The target was ketopantoate hydroxymethyltransferase from Paenibacillus larvae.

Target sequence: MIATAFLNEVAGYAADRIGKVVLNGEYEVENVQKTLNEHVINLEYMVPKGAVENIHTIEVKATDGGLISKNEVFIPITSDTVIKQTLFVEEV

Starting minibinder sequence: QNKSESEFDKKLKEFEKKGIRIKNKGFKASIKYEEYPEYEFSGFTVLVPGSKKKKADKLAKELQKALDNGEFKTDEEIREAVKKFAEKANQ

Every gain, loss and neutral result below, like every structure, was computed rather than measured.

With G26P, in the binder's first strand, the modelled interface deteriorated. Gly26 had paired its backbone with that of target Thr86, and the mutant could not be placed reliably on the target. Proline lacks an amide hydrogen and restricts the backbone, so it probably disrupted the pairing. The starting design remained the reference, the best design so far and the parent of the next mutant.

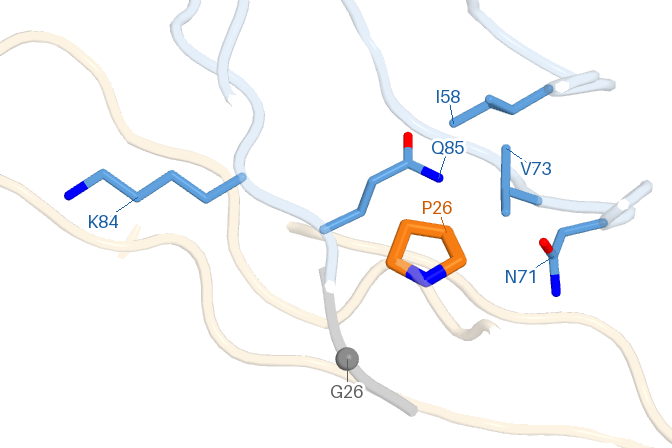
G26P, with the old residue in gray, the new one in orange, and target Ile58, Asn71, Val73, Lys84 and Gln85 in blue. Dashes in these pictures mark polar contacts in a single prediction; a bond that most other predictions lack is treated as absent in the text.

The K11Y mutant, altered in the first helix, underperformed in silico and was dropped. Lys11 had rested against target Tyr13, whereas tyrosine left the binder without a dependable predicted placement. A rigid ring may have fitted poorly where a flexible chain had lain.

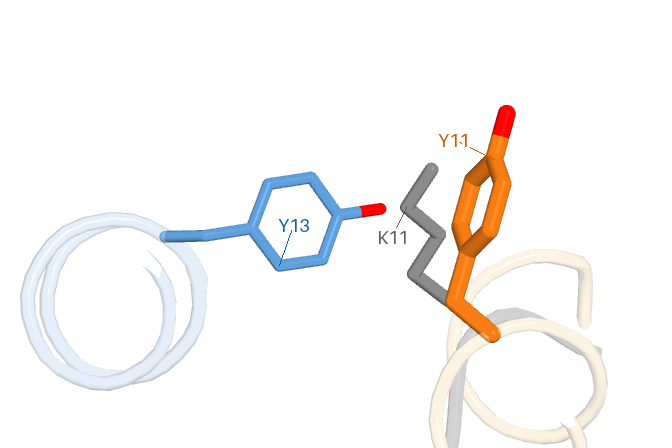
K11Y beside target Tyr13.

K18M, also in the first helix, improved the modelled interface and entered the reference. Lys18 had only grazed target Ile2 and Phe6, while methionine packed against Phe6, plausibly because an uncharged, nonpolar chain suited the aromatic ring. Binder Asn24 also gained a hydrogen bond to the backbone of target Thr86.

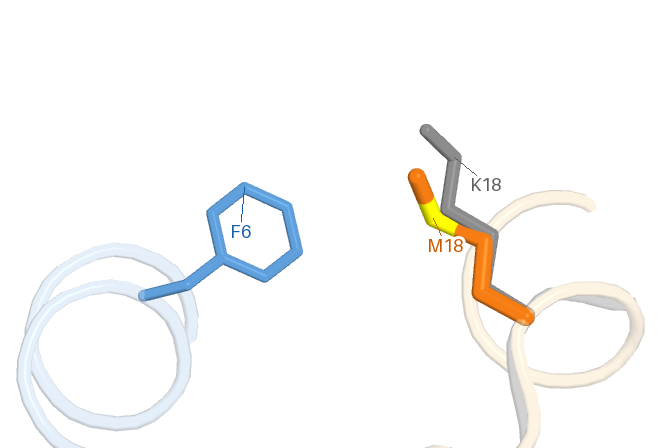
K18M beside target Phe6.

The loop mutant I31T outperformed the reference by a wide margin in silico and replaced it. Isoleucine had touched target Ser79 and Thr81; threonine kept only Thr81, and binder Phe44 lost its packing with target Val73. A smaller, polar residue may have suited these hydroxyl-bearing neighbours, but the contacts did not explain so large a gain.

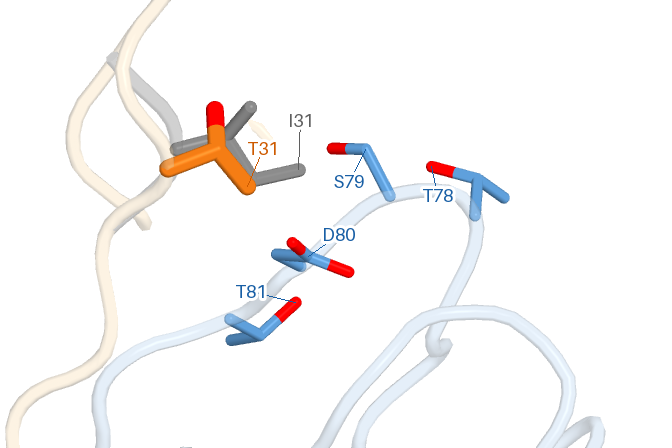
I31T with target Thr78, Ser79, Asp80 and Thr81.

K23V, in the first strand, left the modelled interface about level and was not kept. Valine preserved the backbone hydrogen bonding to target Phe88 and added packing against target Glu90, while binder Lys83 met target Phe74. The additions brought no evident benefit.

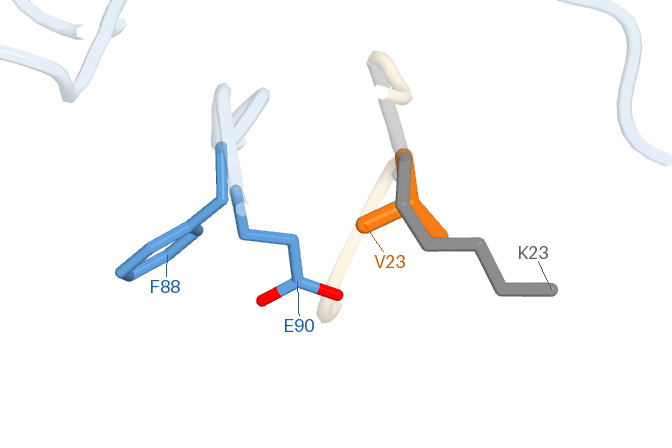
K23V with target Phe88 and Glu90.

Earlier in that strand, I20V was neutral in silico, so Ile20 stayed. Though a carbon shorter, valine still reached the hydrophobic patch of target Ile2, Phe6, Leu7 and Val10, which apparently accepted either branched side chain.

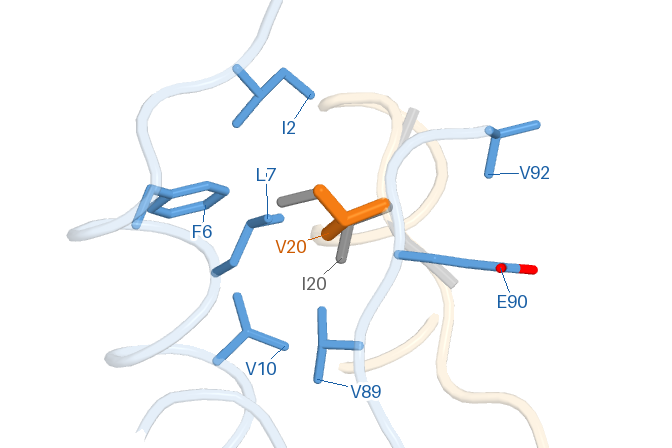
I20V with target residues including Ile2, Phe6, Leu7 and Val10.

The third-strand mutant T45I roughly matched the reference in silico and was set aside. Both residues hydrogen-bonded to target Glu72 and Phe74 from backbone to backbone, which likely explained the indifference to the side chain.

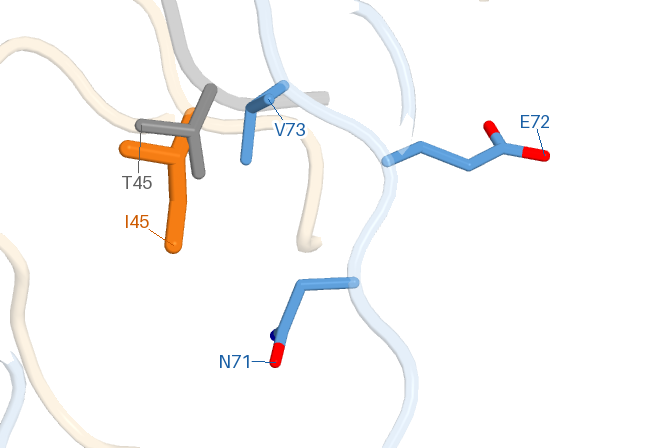
T45I with target Asn71, Glu72 and Val73.

A mutant combining E7K, R21G, R79Q and N90R underperformed in silico and was discarded. In the first strand, Gly21 kept the backbone pairing with target Glu90 but lost arginine's salt bridge to it and its packing against target Glu90 and Val92. In the third helix, Gln79 gave up the salt bridge to target Glu72. Lys7, in the first helix, retained the backbone hydrogen bond to target Asp64, and binder Arg90 still touched target Pro76. The lost charge pairs were a likely cause, though no substitution was tested alone.

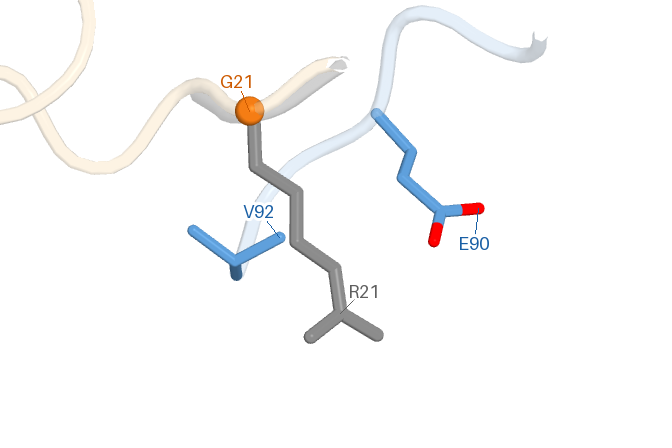
R21G with target Glu90 and Val92.

When S6T, F15W, K25R and K28E were made together, the modelled interface improved, and all were carried forward. In the loop before the first helix, Thr6 kept serine's hydrogen bond and packing with target Asp64 and also reached target Gly65 and Gly66. Within that helix, Trp15 offered a larger ring to the same target residues, Val10 and Tyr13. In the first strand, Arg25 preserved lysine's backbone pairing, packing and salt bridge with target Thr86, Phe88 and Glu90, respectively, and Glu28 stayed paired with target Lys84. Fuller packing may have helped, but the credit belonged to the set.

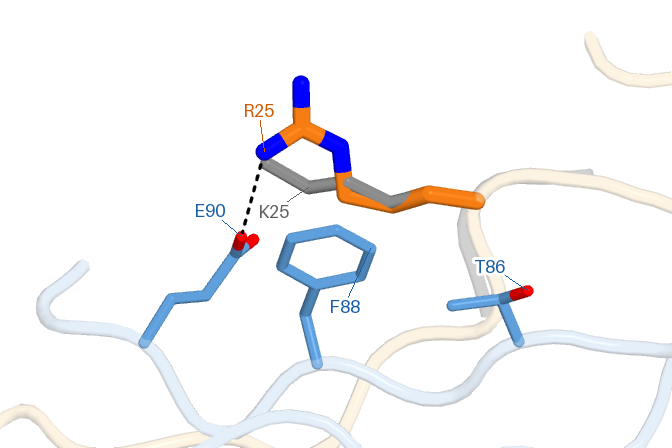
K25R with target Thr86, Phe88 and Glu90.

The V48M mutant, changed in the loop after the third strand, outperformed the reference in silico and took its place. Valine had made no lasting contact with the target, whereas methionine lay against target Phe74 and Pro76. Its longer, flexible chain presumably spanned the gap to these nonpolar rings.

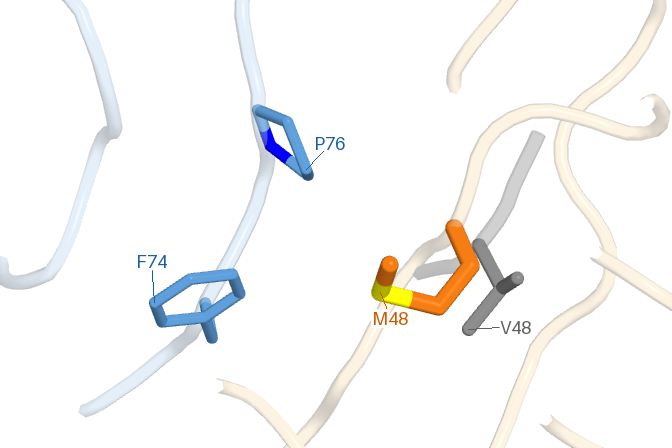
V48M with target Phe74 and Pro76.

K83D, in the third helix, made little difference in silico and was not adopted. Lys83 had lacked a steady target partner, and aspartate only brushed target Phe74. Binder Arg79 gained a hydrogen bond to the backbone of target Val73, while binder Phe44 and Asn90 lost packing with target Val73 and Phe74, respectively. These shifts may have cancelled out.

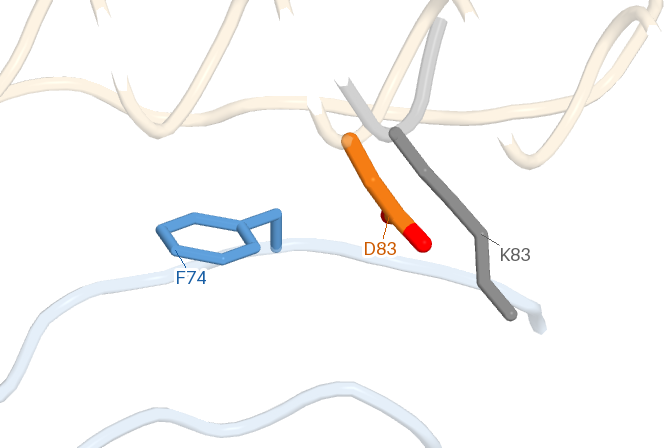
K83D near target Phe74.

The modelled interface held steady with E87F, a turn further along, and the reference stood. Glutamate had skimmed target Phe74, and the new ring found no persistent contact despite that aromatic neighbour.

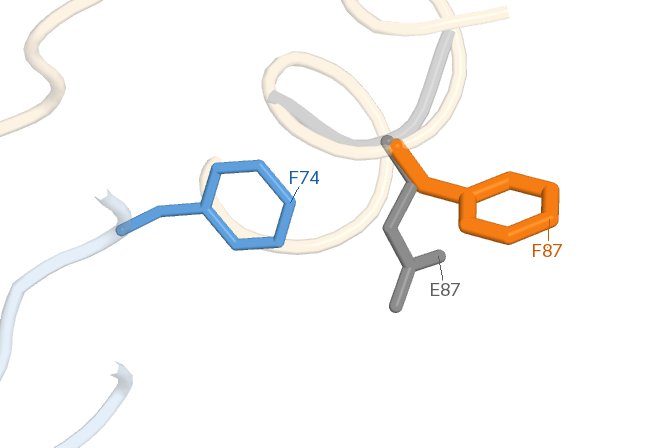
E87F near target Phe74.

N90T, at the end of the same helix, underperformed in silico and was rejected. Asn90 had packed against target Phe74 and Pro76, but threonine held only Pro76, perhaps for lack of reach. Binder Phe44 also parted from target Val73, and binder Met48 from target Phe74.

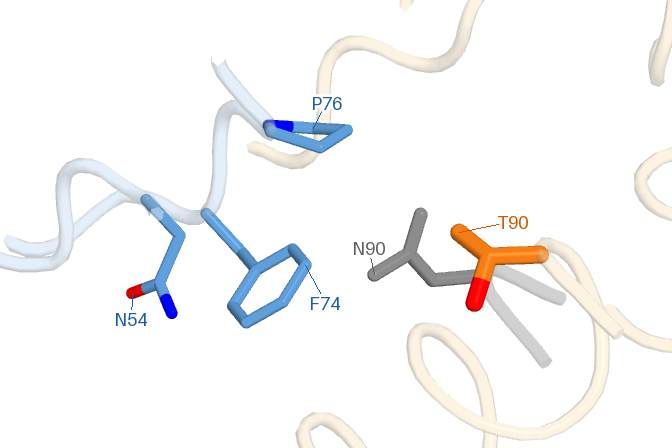
N90T with target Asn54, Phe74 and Pro76.

The substitution E5M, in the N-terminal loop, had no appreciable computed effect and was left out. Neither residue engaged the target consistently, so the added hydrophobicity seemingly had nothing to act on.

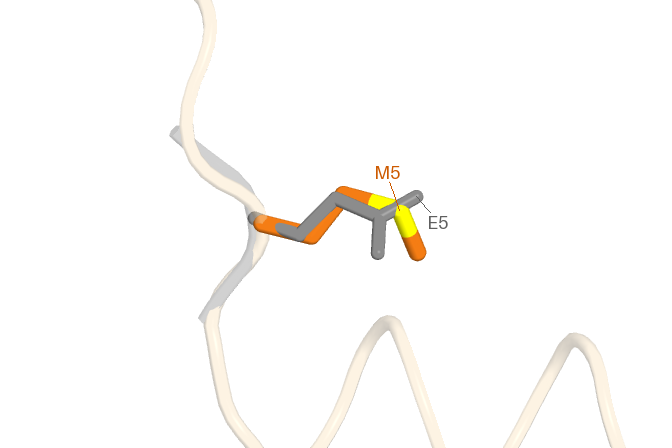
E5M, with no target residue near enough to draw.

With L47V, in the third strand, the modelled interface deteriorated sharply, and Leu47 was retained. Valine still paired with the backbone of target Phe74 and touched target Ile75. Elsewhere, however, binder Tyr36 lost its packing against Ile75 and its hydrogen bond to the backbone of target Pro76, and binder Thr31 left target Thr81. Leucine's longer side chain may have supported this surrounding arrangement in a way that short, β-branched valine could not.

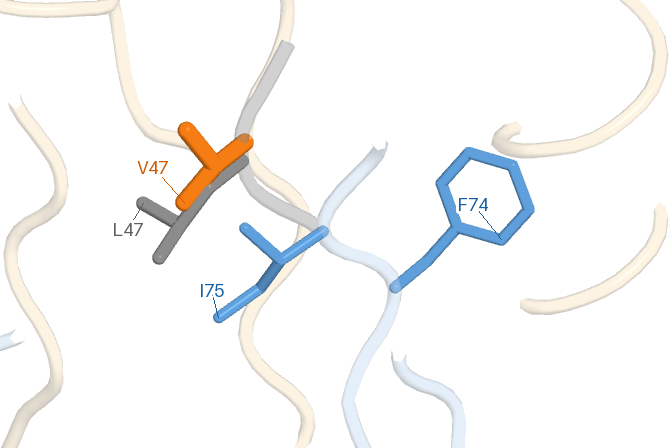
L47V with target Phe74 and Ile75.

The mutant carrying W15F, I22L, A86F and N90H underperformed in silico and was not kept. Phe15 still met target Val10 and Tyr13, while Leu22, in the first strand, traded target Ile68 for Leu87 and Val89. In the third helix, Phe86 extended alanine's contact with target Phe74 to Asn54, Ile75 and Pro76, and His90 kept Pro76 but lost Phe74. Binder Val82 and Lys83 gained contact with Phe74, but binder Met48 lost both Phe74 and Pro76, and binder Phe44 lost target Val73. The bulky Phe86 may have displaced Met48, although the substitutions' effects could not be separated.

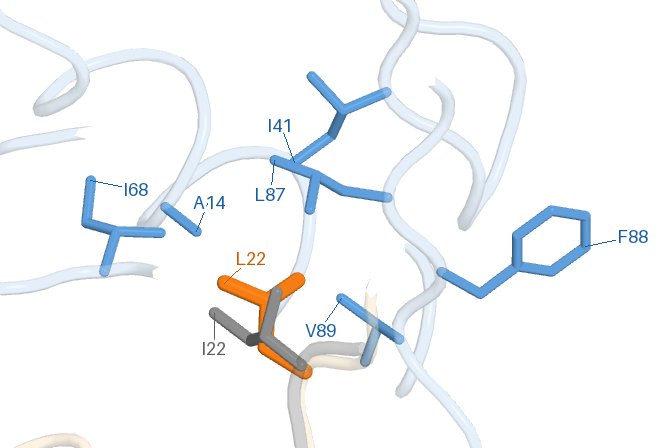
I22L with target residues including Ile68, Leu87 and Val89.

N90L performed on a par with the reference in silico, and Asn90 stayed. Like asparagine, leucine reached both target Phe74 and Pro76. Binder Phe44 and Met48 lost the same contacts as in N90T, so those losses alone were unlikely to explain that earlier decline. Contact between binder position 90 and Phe74 fitted the results better.

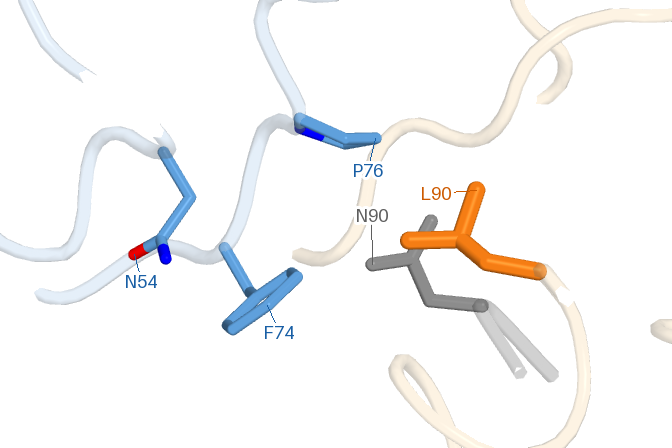
N90L with target Asn54, Phe74 and Pro76.

D9S, in the first helix, neither improved nor worsened the modelled interface appreciably and was passed over. Both residues only grazed target Gly66 and Leu67. Binder Thr6 lost its hydrogen bond to target Asp64, and binder Thr31 its packing with target Thr81, suggesting that neither interaction was essential.

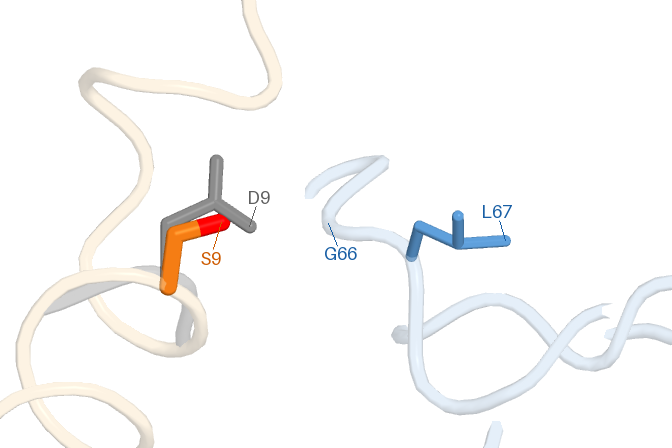
D9S with target Gly66 and Leu67.

The loop substitution Y33E was neutral in silico, leaving the reference unchanged. Tyrosine's glancing contact with target Ser79 disappeared, and binder Asp9 gained a hydrogen bond to the backbone of target Leu67. The ring had probably contributed little.

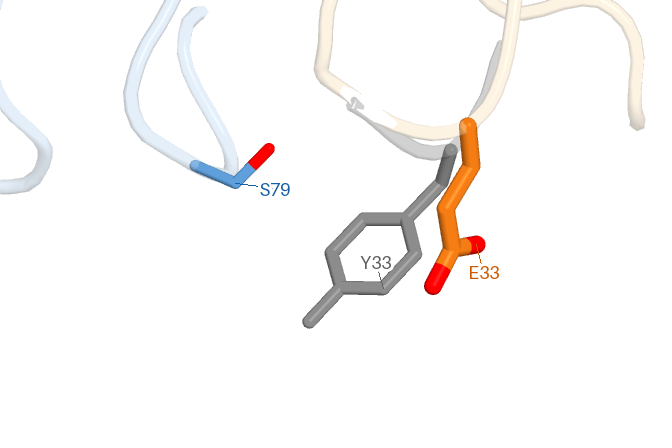
Y33E near target Ser79.

The best design overall carried S6T, F15W, K18M, K25R, K28E, I31T and V48M. It far outperformed the starting design in silico, and its interface was predicted with confidence.

Final minibinder sequence: QNKSETEFDKKLKEWEKMGIRIKNRGFEASTKYEEYPEYEFSGFTVLMPGSKKKKADKLAKELQKALDNGEFKTDEEIREAVKKFAEKANQ

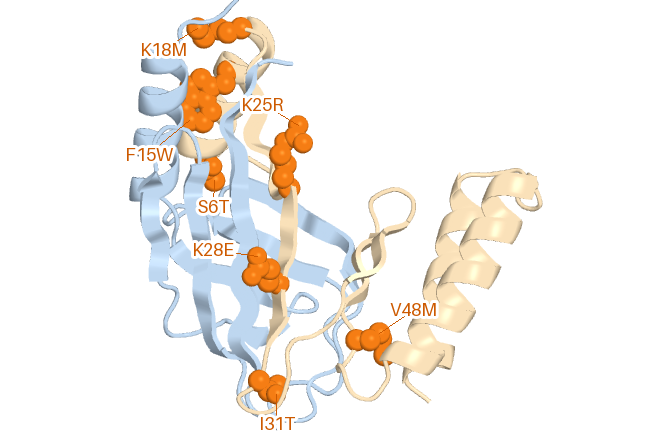
The final complex, with the target in pale blue, the binder in pale orange and the side chains that differ from the start as orange spheres.

The predictions favored a binder that paired its backbone with the target's strands: binder residues 19 to 30 along target Val92 to Val82, and binder Thr45 and Leu47 along target Glu72 and Phe74. Side chains at binder positions 23 and 45 tolerated the changes tried. Against the target's helical face, from Phe6 to Arg17, the preferred design set aromatic residues at 8 and 15, lysine at 11, methionine at 18 and isoleucine at 20, where valine also served. Binder Phe27 covered target Ile58 and Val73.

Around target Phe74, Ile75 and Pro76, the models favored leucine at binder position 47, a long nonpolar chain at 48 and asparagine or leucine at 90, with a small polar threonine at 31 beside target Thr81. Positive side chains at binder positions 21, 25 and 79 complemented target Glu90 and Glu72, though they were varied only in combined mutants.

The predictions argued against proline at 26, tyrosine at 11, threonine at 90 and especially valine at 47. Less certainly, they disfavored removing the salt bridges or placing a bulky ring at 86. New hydrophobic residues that did not reach the target, as at 5 and 87, brought no predicted gain.